The surface covered by the binder lay on a bacterial DUF3343 domain-containing protein, where two helical stretches rich in charged side chains met a short loop and the start of a strand. The binder was a nanobody of 122 residues, with both chains numbered sequentially rather than by an antibody scheme.

Target sequence: MTQYGVVLFYTTSSVMQAEKLLKTEGCSIKLVPTPRQFSSDCGIALRFDWDCREKIKLVLDDAKIEFDAVYFLDKQ

Starting nanobody: QVQLVESGGGLVQAGGSLRLSCAASGSSISSFSMGWYRQAPGKQRELVAVIFITGRARYADSVEGRSTISSDNAKNTVYLQLSSLKPEDTAVYYCNAQRPNPDNPGVAENYWGQGTQVTVSS

Modelled complex:
Amino acid sequence: MTQYGVVLFYTTSSVMQAEKLLKTEGCSIKLVPTPRQFSSDCGIALRFDWDCREKIKLVLDDAKIEFDAVYFLDKQ
Amino acid sequence: QVQLVESGGGLVQAGGSLRLSCAASGSSISSFSMGWYRQAPGKQRELVAVIFITGRARYADSVEGRSTISSDNAKNTVYLQLSSLKPEDTAVYYCNAQRPNPDNPGVAENYWGQGTQVTVSS
């Protein structure tokens, strides 16, 4: 029963920086179009396994990569 | 398939210490992000500590300065040393192993142990 979350960013540069860092740390993430139910200045976001949400936040906070919000994705 | 078995839990007085162990089999822990989570009755499971595959360790604020996560690749075992224990640390502690699925990196391989109970008395 894999459930997903999405982290939204303010800029494409931040998304790409975050994606590179999270892959380096071995986190399971995927670039996706920002889900339509969310309003964002950035059209791409990172999807991740919901169980990883705390690890994702720790990595981003430690690297001082500002993100907009983290949302649970209800049924894809 | 990876199997994780936790041990080292028990009853301890406030201010005391415990070392939890997580013995892994089926694959090397070196290829996983290894973590400890805990769940108190009526609460959501929360992250306690993690070692990323880079070897970098990170801790939840609630245990920062009172815990150390470490690994022994030769024994395929991950440890959580808890000190200055408080009653609010009472929970079932779970070992976790995560990595990207090699065939689909956007999907996690995610393994959990059965948990070990830690009870801190005042």

All structures and binding effects described here were computed, and none was measured. Each trial made substitutions in the working design, the best nanobody up to that point, and was compared with it.

The first trial, Pro105→Phe, replaced a CDR3 proline that made a backbone hydrogen bond to target Ser28. The variant was predicted to bind more weakly. Phenylalanine lay against target Lys30 and formed a backbone bond to target Arg47 instead, suggesting that the loop had shifted without proline's constraint.

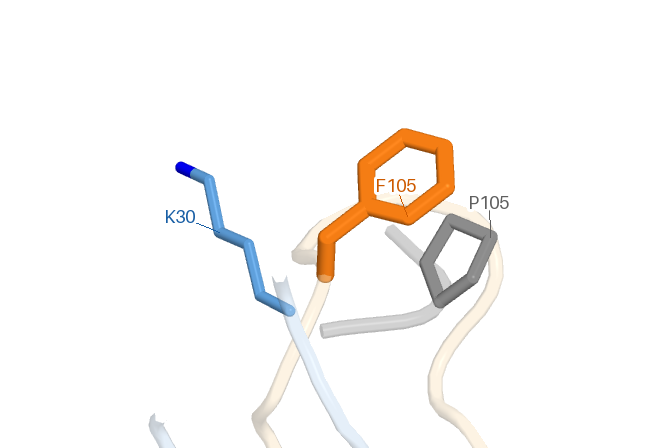
Pro105→Phe beside target Lys30, with the old side chain in gray, the new one in orange and target residues in blue. Each close-up shows one of several predicted models, with close polar atoms joined by dashes; a bond that most other predictions lack is treated as absent in the text.

Thr54→Gln/Gly106→Leu altered a CDR2 threonine that touched target Thr24 and hydrogen-bonded to Glu25, and a CDR3 glycine with a backbone bond to target Ser28. Predicted binding was far weaker. No reliable pose emerged, and neither substitution could be singled out as the cause.

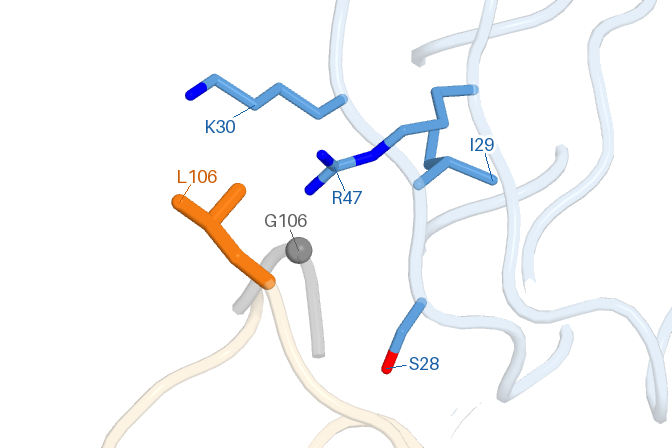
Gly106→Leu with target Ser28, Ile29, Lys30 and Arg47.

Phe52→Leu shrank a CDR2 side chain resting on target Glu25, Lys55 and Val59. This variant was predicted to bind more tightly and became the working design. Leucine kept all three partners. In the framework, Gln44 gained a hydrogen bond to target Trp50 and Arg45 a backbone bond to target Arg53, although Glu46 approached the like-charged target Glu54. The binder's Thr54 and Arg56 let go of target Glu25. The smaller side chain may have let the nanobody settle differently.

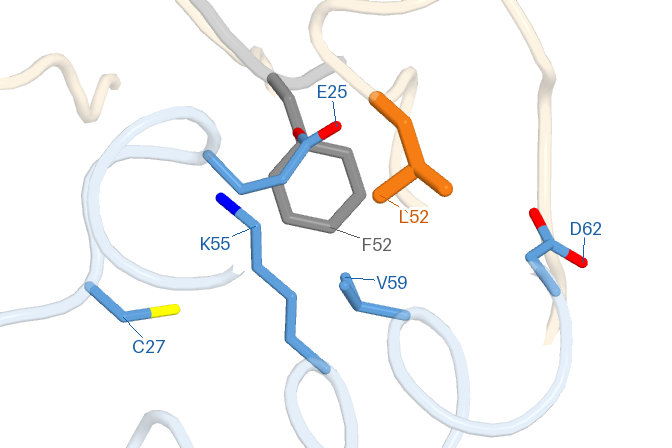
Phe52→Leu with target Glu25, Cys27, Lys55, Val59 and Asp62.

In CDR3, Gln98→Trp/Pro100→Glu replaced a glutamine that touched target Gly26 and hydrogen-bonded to Lys55, and a proline lying against target Thr24. The pair was predicted to bind much more weakly and could not be placed with confidence. Tryptophan's bulk or a new charge near target Glu25 could have been responsible.

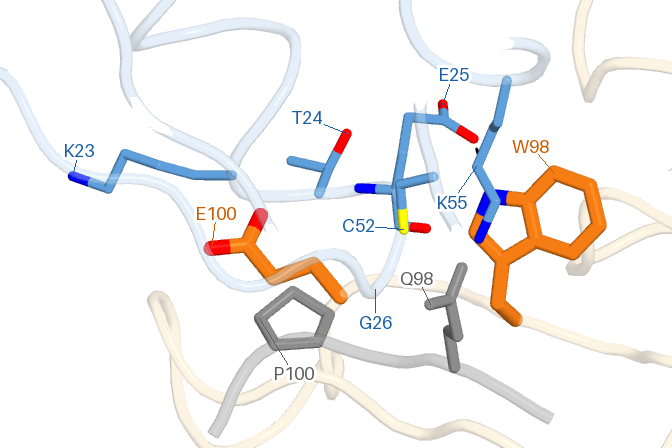
Gln98→Trp/Pro100→Glu with target Lys23, Thr24, Glu25, Gly26, Cys52 and Lys55.

Arg58→Asn changed a CDR2 arginine that formed salt bridges with target Asp61 and Asp62, lay against Asp62 and Leu58, and hydrogen-bonded to the backbone of that leucine. Weaker binding was predicted. Asparagine retained only the packing against target Leu58, probably because a short, neutral side chain could neither reach nor offset the two acids.

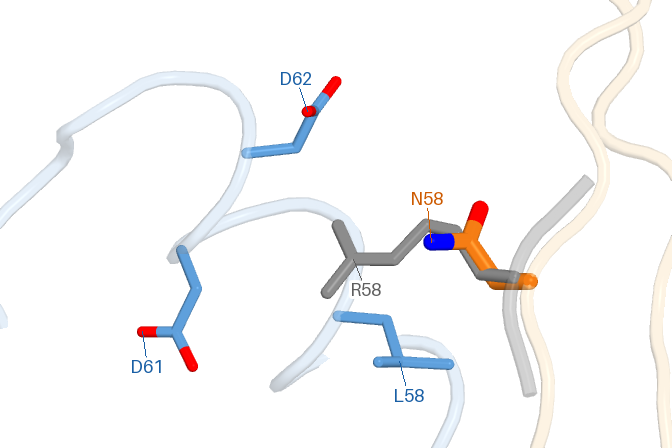
Arg58→Asn with target Leu58, Asp61 and Asp62.

Arg58→Lys/Gln98→Ala changed the same arginine, along with the glutamine that contacted target Gly26 and Lys55. The combination was predicted to bind more tightly and was carried forward alongside Leu52. Lysine preserved both salt bridges and the packing, while alanine still touched target Gly26 but gave up the bond to Lys55. The binder's Ser33 gained a hydrogen bond to target Glu25, and its Gln44 one to target Arg53, while its Val50 and Leu52 lost some packing. Trimming position 98 may have made room for this rearrangement, but the contributions of the two substitutions were not separated.

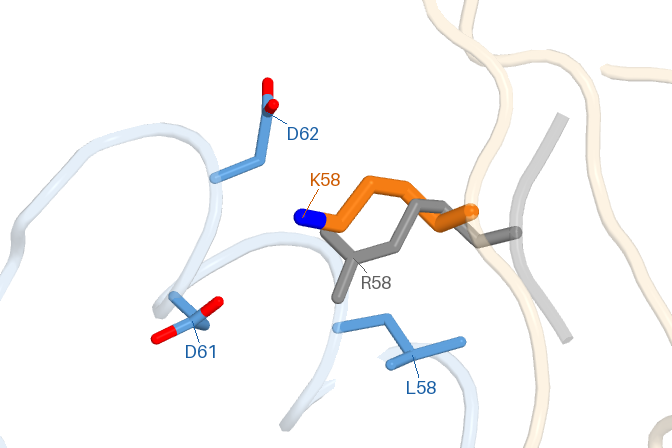
Arg58→Lys with target Leu58, Asp61 and Asp62.

Lys58→Asn/Gly106→Ile replaced the lysine bridging target Asp61 and Asp62, and the glycine whose backbone now bonded to that of target Ile29. The variant was predicted to bind far more weakly. Isoleucine kept the backbone bond, but asparagine again touched only target Leu58. The missing salt bridges probably mattered, and the branched isoleucine may have added a penalty.

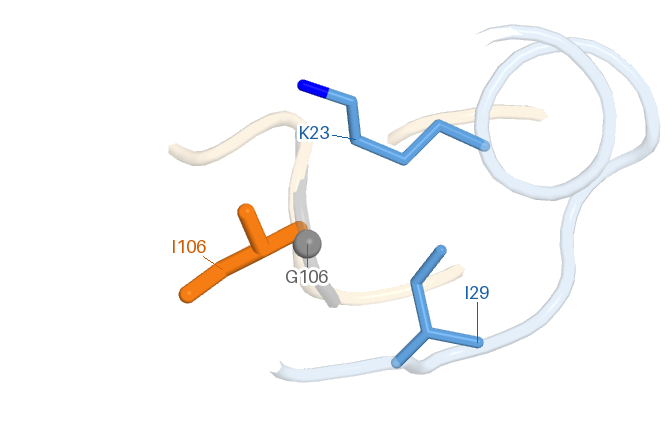
Gly106→Ile with target Lys23 and Ile29.

Ile53→Val shortened a CDR2 residue that lay against target Thr24 and Glu25 and made a backbone hydrogen bond to the latter. Predicted binding was essentially unchanged, so isoleucine stayed. Valine reproduced every contact, suggesting that the extra carbon contributed little.

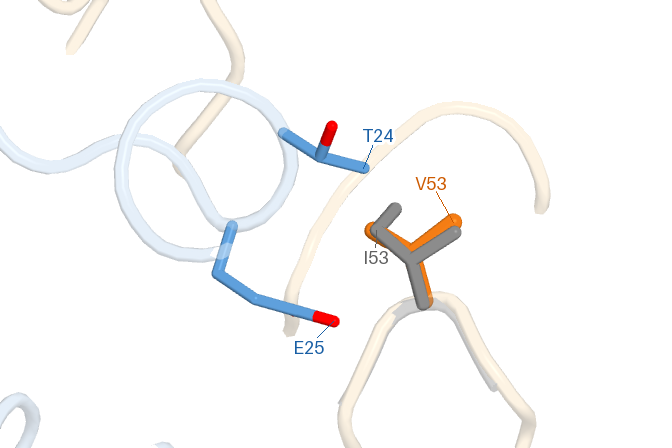
Ile53→Val with target Thr24 and Glu25.

In CDR1, Ser33→Asn enlarged a serine that hydrogen-bonded to target Glu25 and Lys55. The resulting nanobody was predicted to bind more weakly. Asparagine kept both bonds and added one to the backbone of target Glu25, yet the binder's Gln44, Leu47 and Ile53 lost contacts with target Arg53, Leu58 and Thr24, respectively. Accommodating the larger side chain may have disturbed the wider fit.

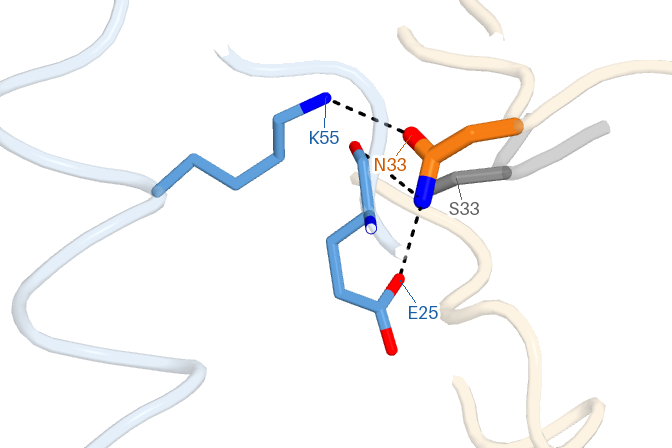
Ser33→Asn with target Glu25 and Lys55.

Gly106→Asp put a charge on the residue paired with the backbone of target Ile29. The prediction was for about the same binding, and glycine was retained. Aspartate preserved the pairing and formed a salt bridge with target Lys23, but it also approached target Glu19, so attraction and repulsion may have cancelled.

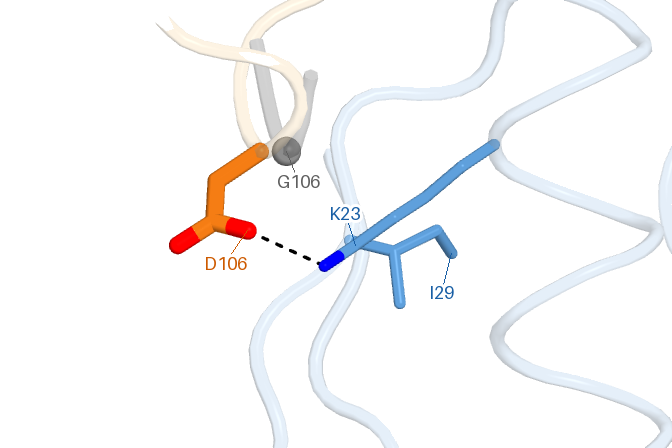
Gly106→Asp with target Lys23 and Ile29.

Ser33→Gly removed the side chain linking target Glu25 and Lys55. This variant was predicted to bind more weakly. Glycine made no persistent contact, and the binder's Leu47 and Pro100 lost their packing against target Lys55 and Lys23, respectively. Together with the asparagine result, this suggested that the site needed a hydrogen-bonding group on a very short side chain.

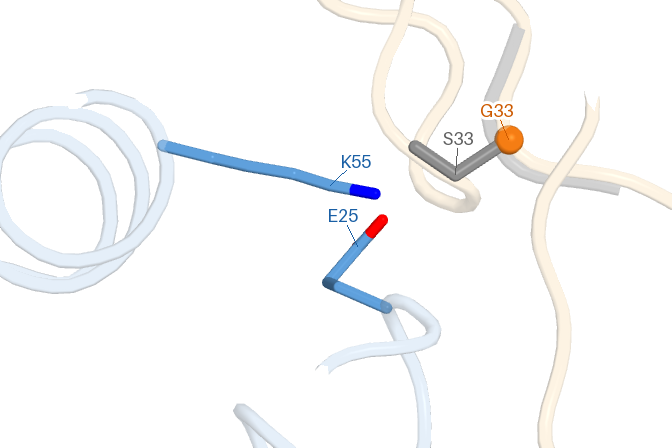
Ser33→Gly with target Glu25 and Lys55.

Glu109→Tyr changed a CDR3 residue with no lasting contact with the target. Predicted binding hardly moved, and the working design stood. Tyrosine also found no partner, as would be expected for a position outside the interface.

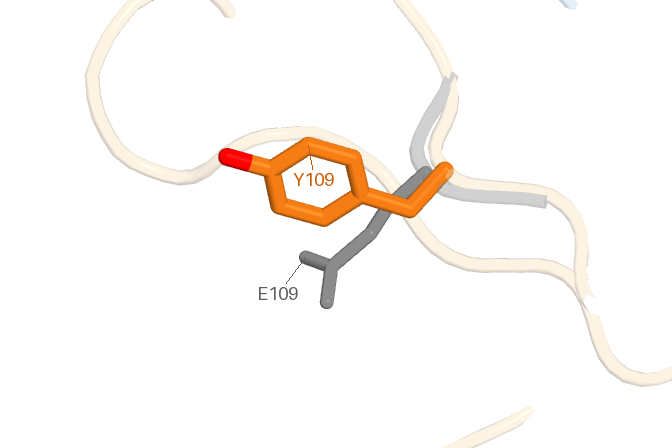
Glu109→Tyr, with no target residue close enough to be drawn.

Ala108→Gly removed a CDR3 methyl group from a residue that rested on target Gly26, Cys27 and Ser28 and made a backbone hydrogen bond to the serine. The variant was predicted to bind about as tightly and was not adopted. Glycine lost the packing but kept the bond, which may therefore have been the more important interaction.

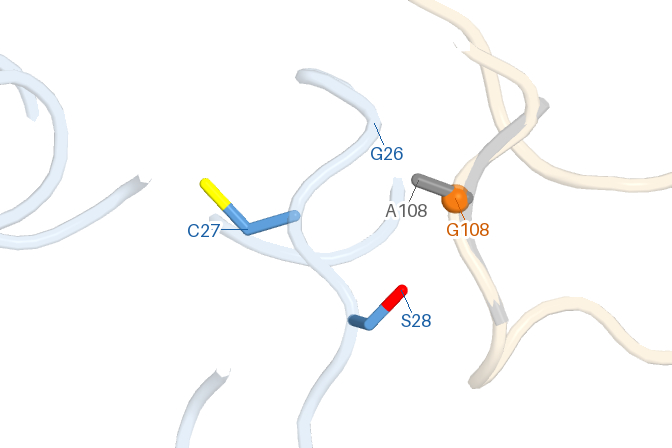
Ala108→Gly with target Gly26, Cys27 and Ser28.

Gly106→Asn placed a neutral amide at the position paired with target Ile29. No appreciable change in binding was predicted, and glycine again remained. Asparagine kept the pairing and hydrogen-bonded to target Lys23, while the binder's Lys58 lost its salt bridge to target Asp62. As with aspartate, engaging target Lys23 brought no evident net benefit.

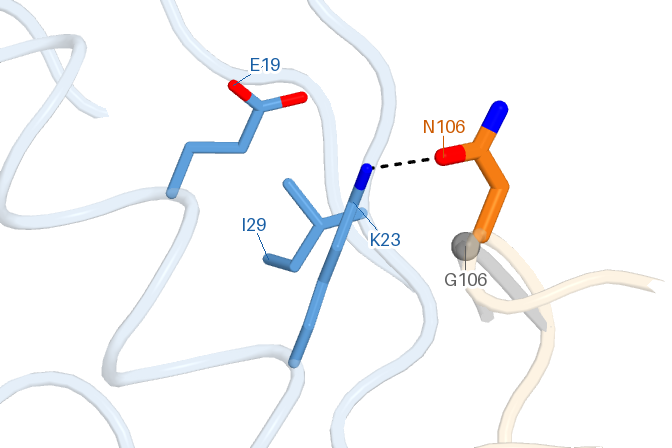
Gly106→Asn with target Glu19, Lys23 and Ile29.

Lys58→Tyr/Gly106→Trp introduced aromatic rings in place of the lysine that bridged target Asp61 and Asp62 and the glycine paired with target Ile29. Much weaker binding was predicted. Tyrosine packed against target Leu58 and Asp62 and hydrogen-bonded to the aspartate, but could form no salt bridge. Tryptophan lost the backbone pairing and only grazed the target, and the binder's Ser33 parted from target Glu25. Either substitution, or both, could have caused the decline.

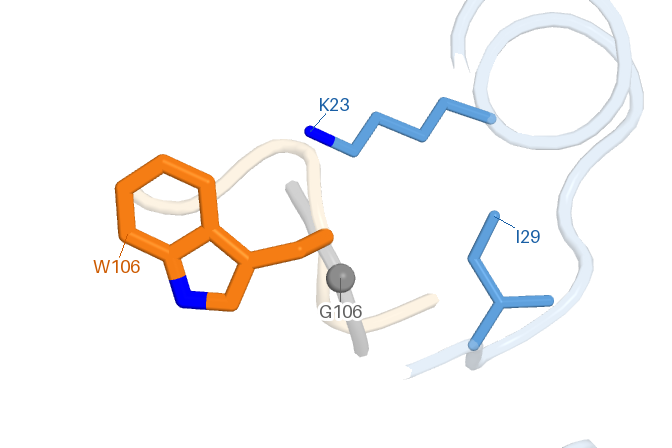
Gly106→Trp with target Lys23 and Ile29.

Ile53→Phe enlarged the residue lying on target Thr24 and Glu25. The variant was predicted to bind about equally well, leaving the working design as it was. Phenylalanine kept the same packing and backbone bond, as valine had, suggesting an open site that tolerated hydrophobic side chains of different sizes.

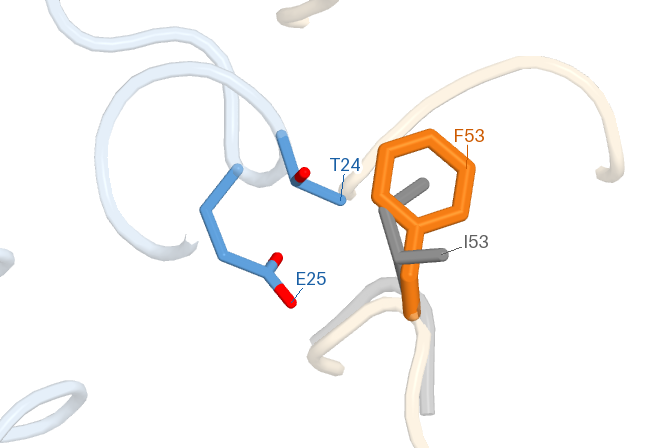
Ile53→Phe with target Thr24 and Glu25.

Leu52→Arg/Ala108→Leu replaced the leucine now resting on target Glu25 and Asp62, and the alanine set against target Gly26, Cys27 and Ser28. This pair was predicted to bind far more weakly, with no dependable pose. Arginine may have been too long despite the nearby acids, or leucine may have crowded the target's loop, but neither was tested alone.

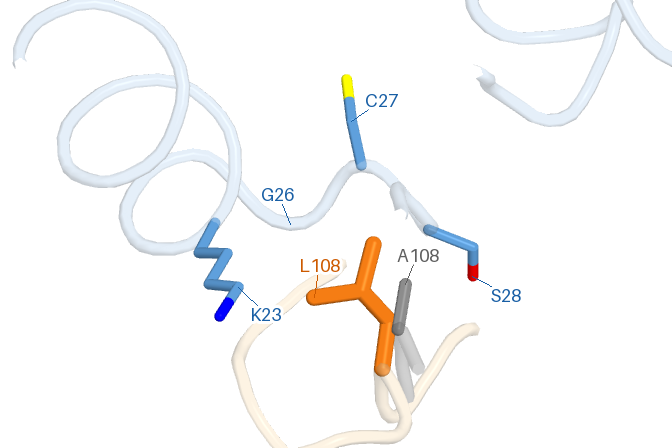
Ala108→Leu, with the variant laid onto the earlier design's pose, beside target Lys23, Gly26, Cys27 and Ser28.

The best design overall carried Phe52→Leu/Arg58→Lys/Gln98→Ala. It was predicted to bind far more tightly than the starting nanobody, and its interface was modelled with confidence.

Final nanobody: QVQLVESGGGLVQAGGSLRLSCAASGSSISSFSMGWYRQAPGKQRELVAVILITGRAKYADSVEGRSTISSDNAKNTVYLQLSSLKPEDTAVYYCNAARPNPDNPGVAENYWGQGTQVTVSS

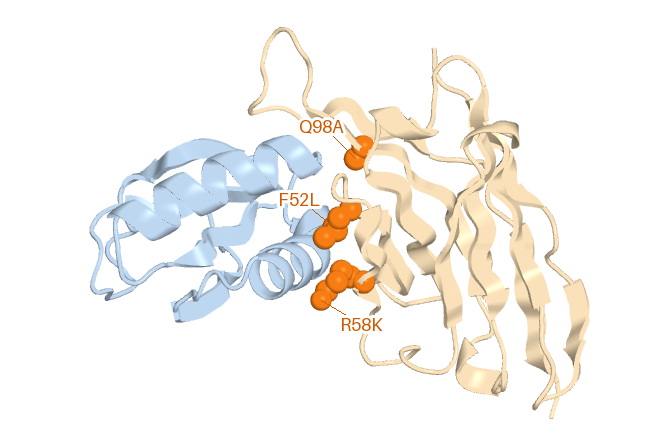
The whole final complex, with the target in pale blue, the binder in pale orange and side chains that differ from the start as orange spheres.

Against this target, the predictions favored a long, positively charged side chain at binder position 58, facing target Asp61 and Asp62, and serine at position 33, bridging target Glu25 and Lys55. They preferred leucine to phenylalanine at position 52, and accommodated alanine at position 98 when it came with Lys58. CDR3 held target Ser28 and Ile29 through backbone bonds, with alanine or glycine acceptable at position 108 and glycine, aspartate or asparagine at position 106. In the framework, Leu47 lay against target Glu54, Lys55 and Leu58, and Gln44 bonded to target Arg53. Position 53 accepted several hydrophobic side chains, and position 109 appeared to matter little.

The predictions argued against removing the charge at binder position 58, enlarging or removing the side chain of Ser33, and replacing Pro105 with phenylalanine. Bulky hydrophobic residues at positions 98, 106 and 108 also appeared best avoided, although each was tried only alongside another substitution.